User: How can a small helical binder cover a surface where greasy and aromatic patches lie among charged and polar groups, without burying those groups unpartnered? The target is UPF0301 protein CV_3909 from Chromobacterium violaceum.

Target sequence: MESLSLSHHFLIAMPGMGDPLFAKSLVYLCEHGEHGAMGLIINKPSGIAMAQLFDQIDLPLDDEDTRTGLVYFGGPVQPDRGFVLHQPAGNWQSSLMVTDDIALTTSKDVLVAVSEGKKPEQLLISLGYAGWSAGQLEKEIADNGWLTVPAEPSIVFDLPYEERYDAAMALLGFDPSLLSSDVGHA

Starting binder: NPYIERVISGIQAYIYFFEEKLKIKFSKEEVEEFLELLEEFEKEGYGDNPYLKKAKEYLEKKLEELNQ

Expert: It has to match both shape and chemistry, here mainly through its first helix. Every structure and outcome that follows is computed, and none is measured.

User: What does Y14→G do in the binder?

Expert: Y14 packs against and hydrogen-bonds to target Q78 and Y129. The predicted effect is strongly positive, and this mutant becomes the best design so far. Glycine only grazes Y129, but binder F18 now reaches that ring, and binder A13 meets target G131 and W132. Losing the bulky tyrosine probably lets the helix settle closer.

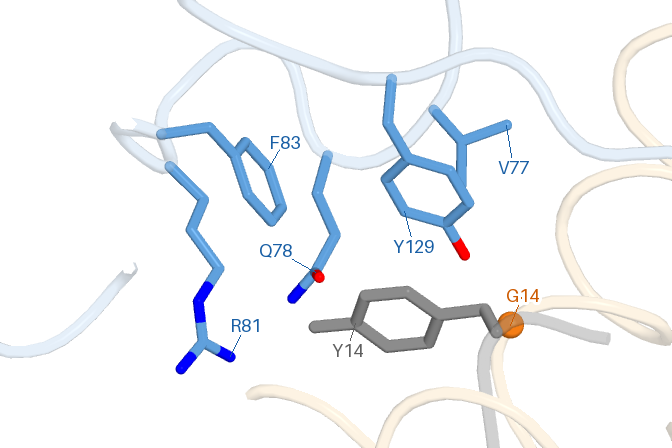
Y14→G near target Q78, R81 and Y129, with the old side chain gray, the new one orange and target residues blue. Each close-up shows one of several predicted models, with close polar atoms joined by dashes; a bond that most other predictions lack is treated as absent in the text.

User: With G14 kept, what about Y51→D?

Expert: Y51, in the third helix, rests on target S133. The substitution is predicted to be advantageous and is carried forward. Aspartate hydrogen-bonds to S133, while binder S9 and Q12 lose their bonds to it. A compact carboxylate may suit this serine better than a ring does.

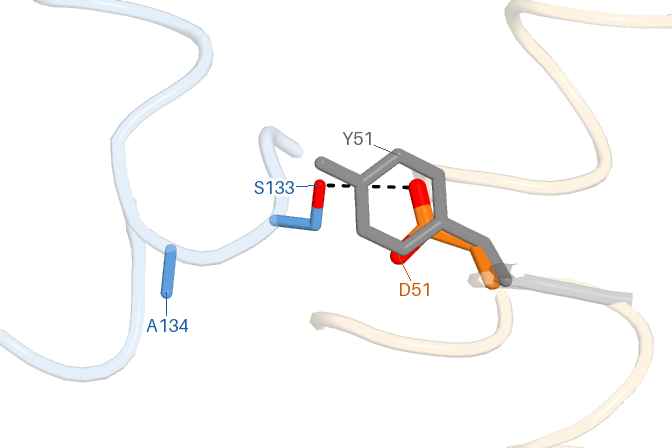
Y51→D beside target S133 and A134.

User: And K54→E in the same helix?

Expert: K54 has no lasting contact with the target. Reversing its charge is predicted to be tolerated, leaving the best design so far unchanged. Glutamate makes no stable contact either, which probably explains the indifference.

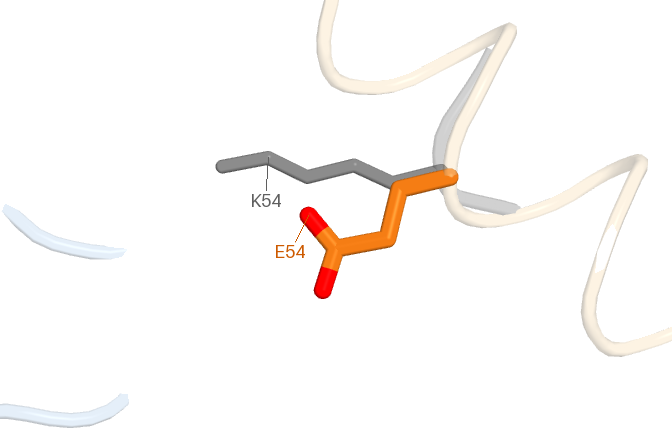
K54→E, with no target residue near enough to draw.

User: How does R6→Y/L22→F fare?

Expert: R6 forms salt bridges with target D19 and E140 and touches target F22; binder L22 lies on target S95 and L96. The predicted effect is neutral, so neither is kept. Y6 hydrogen-bonds to E140 and adds packing on target W132, while the new phenylalanine spreads to target M38, L104 and T106. Extra packing might offset the lost salt bridges, but the pair cannot be disentangled.

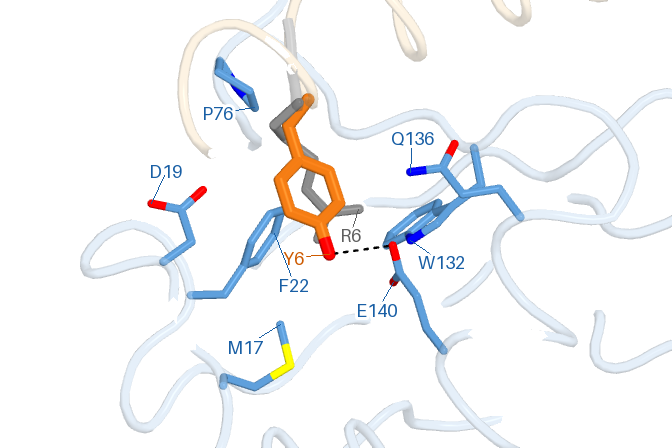
R6→Y among target D19, F22, W132 and E140.

User: What about Q12→K?

Expert: Q12 only brushes target S133. Lysine is predicted to be tolerated, without displacing the best design so far. Its contact is equally faint, suggesting a peripheral position.

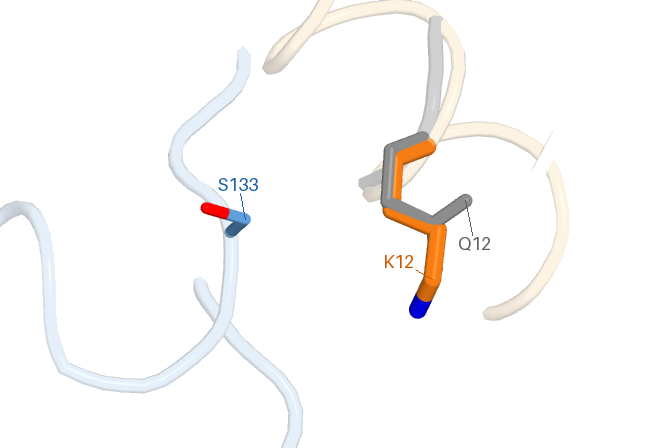
Q12→K near target S133.

User: What happens with S9→Q/L22→H?

Expert: S9 hydrogen-bonds to target Q136, and L22 sits against target S95 and L96. Together the substitutions have a large positive predicted effect, giving a new best design so far. Q9 packs on target W132, S133 and Q136 and bonds to the backbone and side chain of S133. H22 still touches L96 and hydrogen-bonds to target E31. Both seem suited to partly polar surroundings, but this mutant alone cannot divide the credit.

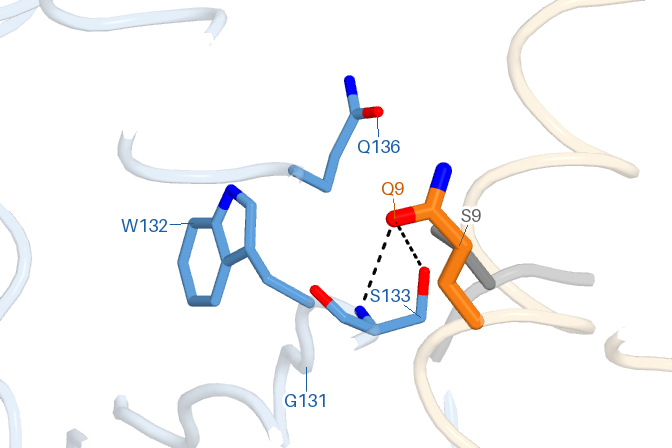
S9→Q beside target W132, S133 and Q136.

User: From there, H22→Y?

Expert: H22 bonds to target E31 and packs on E31 and L96. The predicted effect is neutral, and histidine stays. Tyrosine reproduces those contacts, so either polar ring apparently fits.

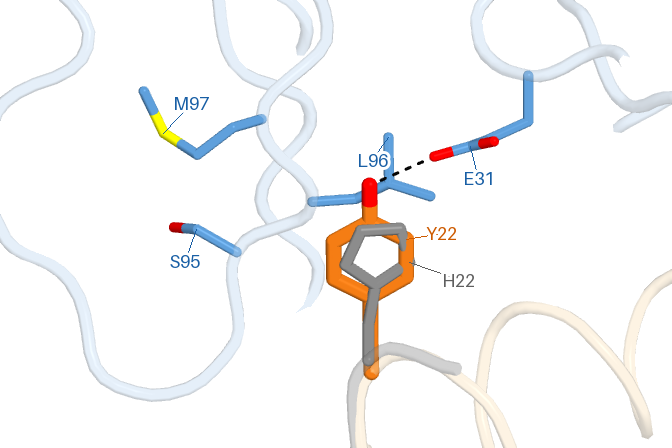
H22→Y near target E31 and L96.

User: How about V7→L/A13→I?

Expert: V7 touches target P76, and A13 touches target G131. The pair is predicted to be tolerated and is not adopted. L7 extends to target V77, and I13 to target H35, G36 and W132. Binder R6, Q9 and F18 lose some packing, perhaps cancelling the gains.

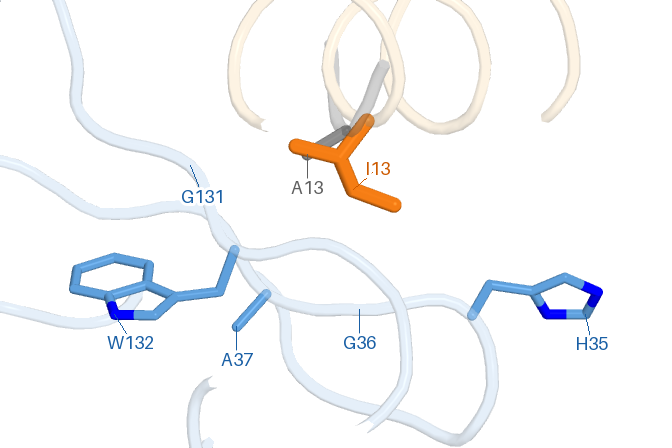
A13→I among target H35, G36, G131 and W132.

User: And G14→N/F34→Y?

Expert: G14 skims target Y129, while F34, in the second helix, packs on target V77 and Q78. This mutant is predicted to be severely damaging and is dropped. N14 hydrogen-bonds to Y129 and Y34 to Q78, but the V77 contact disappears and binder R6 and Q9 lose contacts. Refilling position 14 may push the helix away, consistent with the earlier tyrosine there, although F34→Y could also be responsible.

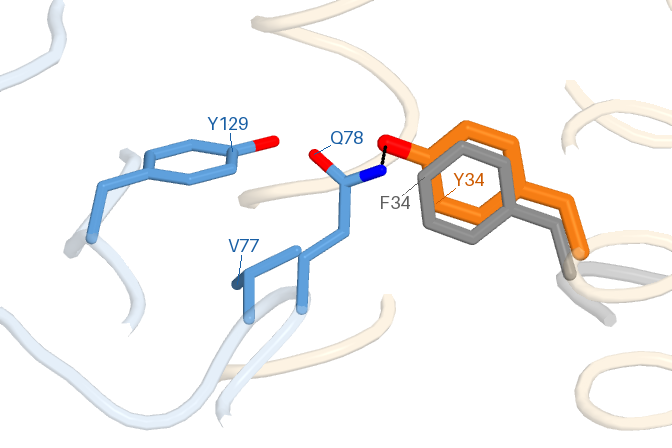
F34→Y beside target V77, Q78 and Y129.

User: What does I24→S do?

Expert: I24, in the loop after the first helix, packs on target S94 and S95. The predicted effect is negative, so isoleucine remains. Serine hydrogen-bonds to target T106 but loses that packing, and binder F18 loses contact with T106. Nonpolar bulk seems worth more here than the new bond.

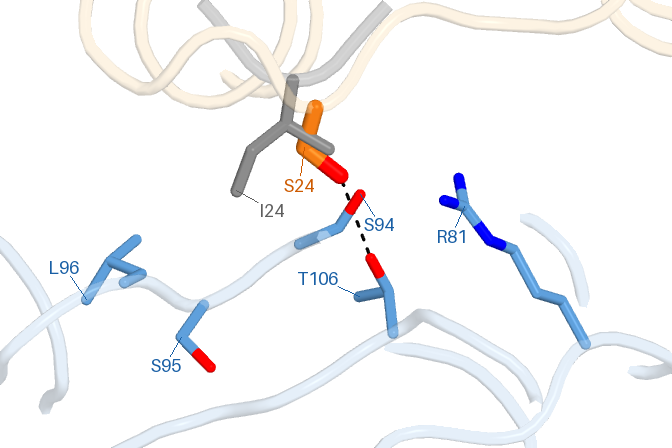
I24→S near target S94, S95 and T106.

User: What if Q9→S restores the starting residue?

Expert: Q9 lies across target W132, S133 and Q136, bonding to S133. Reversion is predicted to be tolerated, and Q9 stays. Serine regains its bond to Q136. Since this mutant retains H22 and holds up, L22→H probably supplied most of the earlier joint gain.

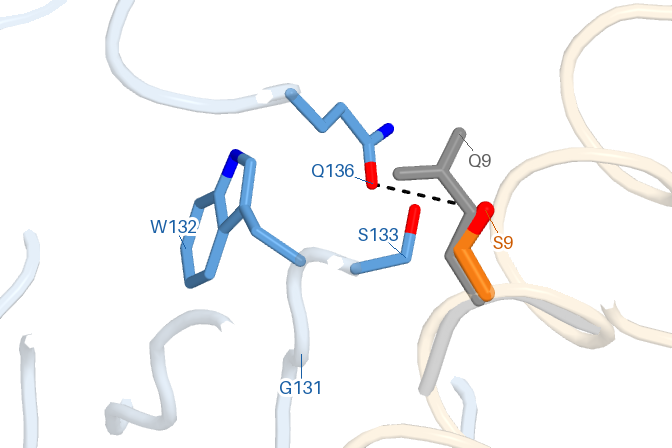
Q9→S beside target W132, S133 and Q136.

User: And H22→A?

Expert: H22 contacts target E31 and L96, with a hydrogen bond to E31. The predicted effect is neutral, leaving histidine in place. Alanine makes no lasting contact, so that bond looks dispensable. The earlier gain may owe more to removing leucine than to adding histidine.

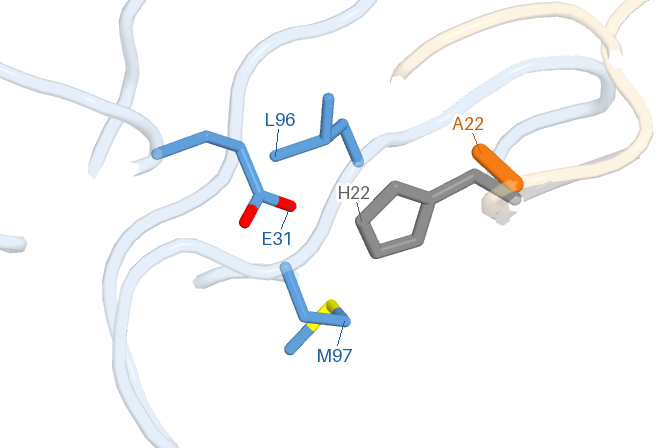
H22→A near target E31 and L96.

User: How does R6→K/Y16→F compare?

Expert: R6 pairs with target D19 and E140 and packs on target L21 and F22; Y16 rests on target H35. Both together are predicted to be tolerated, and neither is retained. Lysine keeps the E140 salt bridge and swaps D19 and L21 for target W132 and a bond to the G131 backbone. F16 still meets H35. These conservative substitutions seem to preserve enough of the fit.

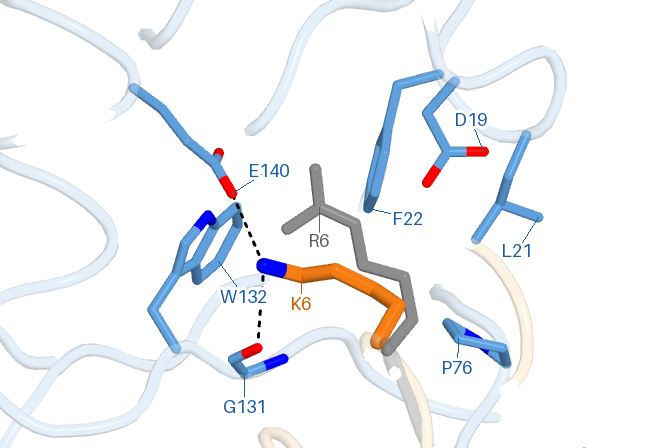
R6→K among target D19, F22, G131, W132 and E140.

User: What about Q9→W?

Expert: Q9 hydrogen-bonds to target S133 and packs from W132 to Q136. With tryptophan the predicted effect is neutral, so glutamine stays. The ring covers the same residues without the hydrogen bonds, suggesting room for very different side chains.

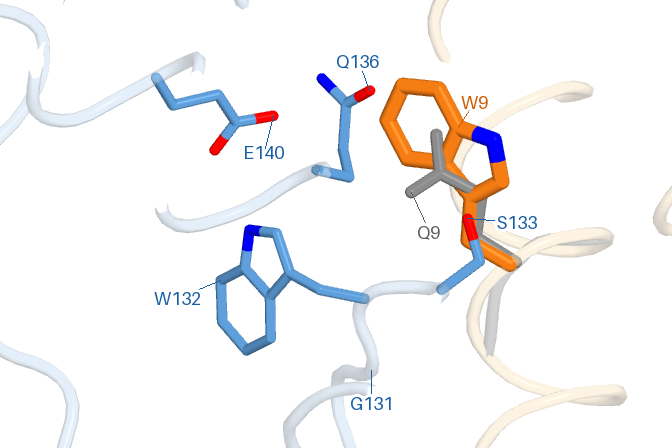
Q9→W beside target W132, S133 and Q136.

User: And H22→V?

Expert: H22 lies against target L96 and bonds to target E31. Valine is predicted to be damaging and is discarded. It touches only L96, and binder R6, Q9 and F18 lose contacts. Losing E31 cannot be the whole reason, since alanine does too. Perhaps branched aliphatic side chains, leucine included, sit awkwardly here; valine also favors helices less than alanine does.

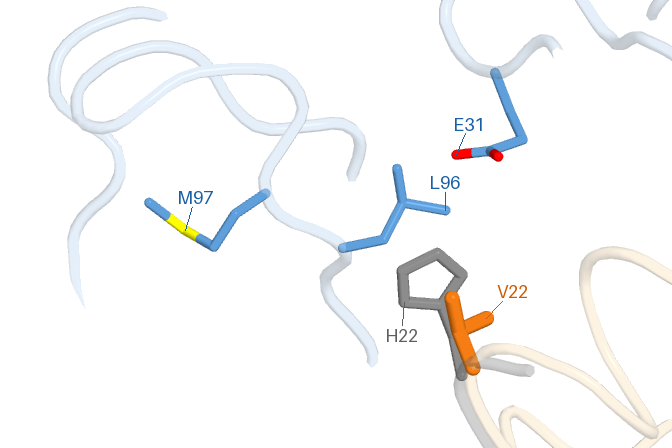
H22→V near target E31 and L96.

User: What does Y16→A do?

Expert: Y16 leans on target H35. The predicted effect is neutral, and tyrosine is kept. Alanine scarcely reaches H35, so this ring contact probably contributes little.

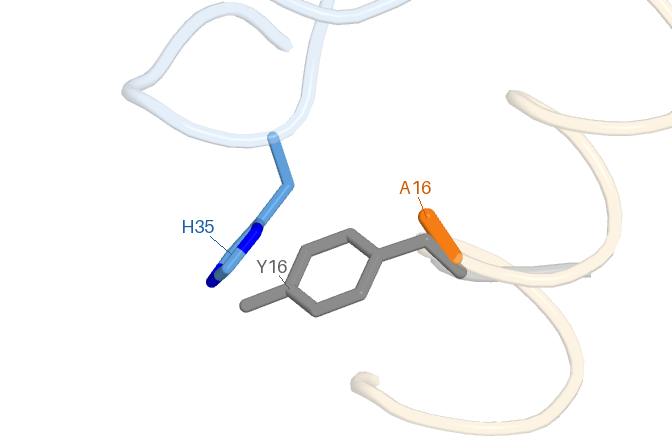
Y16→A beside target H35.

User: How about R6→I?

Expert: R6 makes salt bridges to target D19 and E140 while packing on target D19, L21 and F22. Isoleucine is predicted to be tolerated, with no change to the best design so far. It preserves the packing without either salt bridge, suggesting that charge is optional here.

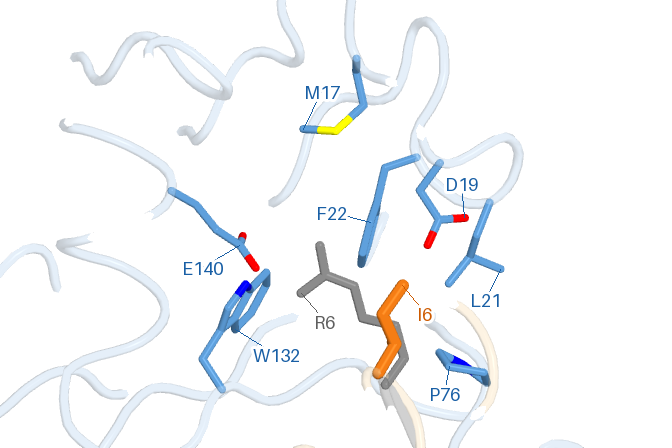
R6→I among target D19, L21, F22 and E140.

User: Which design is best overall?

Expert: The one carrying S9→Q/Y14→G/L22→H/Y51→D. It is predicted to be far better than the start, with a confidently modelled interface.

Its sequence: NPYIERVIQGIQAGIYFFEEKHKIKFSKEEVEEFLELLEEFEKEGYGDNPDLKKAKEYLEKKLEELNQ

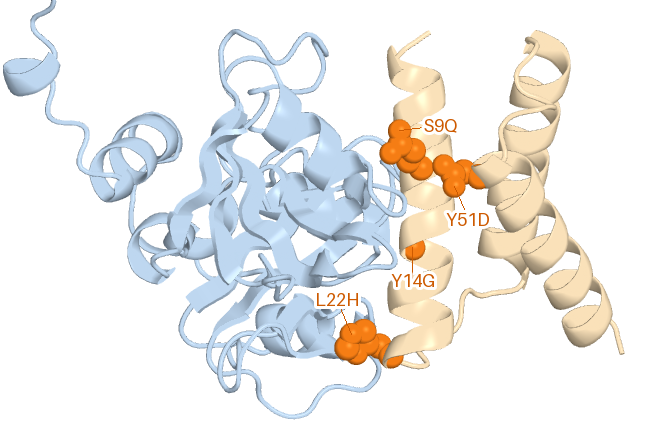
The final complex, with the target pale blue, the binder pale orange and side chains that differ from the start as orange spheres.

User: What does this target want from a binder?

Expert: The predictions favor a closely seated first helix, with glycine at binder position 14 and G10 bonding through the backbone to target Y129. Binder F17 and F18 form the modelled hydrophobic core over target M38, with F18 also reaching target F83, L96 and L104, though neither is substituted here. Binder K21 pairs with target E31, and binder E30 with target R81, also untested.

Around that core, the predictions favor nonpolar bulk at binder position 24 against target S94 and S95, aspartate over tyrosine at 51 beside target S133, and histidine, tyrosine or alanine at 22. Binder position 6 accepts charged or nonpolar side chains that pack on target F22, while 9, 12, 16 and 54 look permissive.

They argue against tyrosine at 14, the combination G14→N/F34→Y, serine at 24, and valine or probably leucine at 22. Added hydrogen bonds or wider packing do not by themselves improve predicted binding.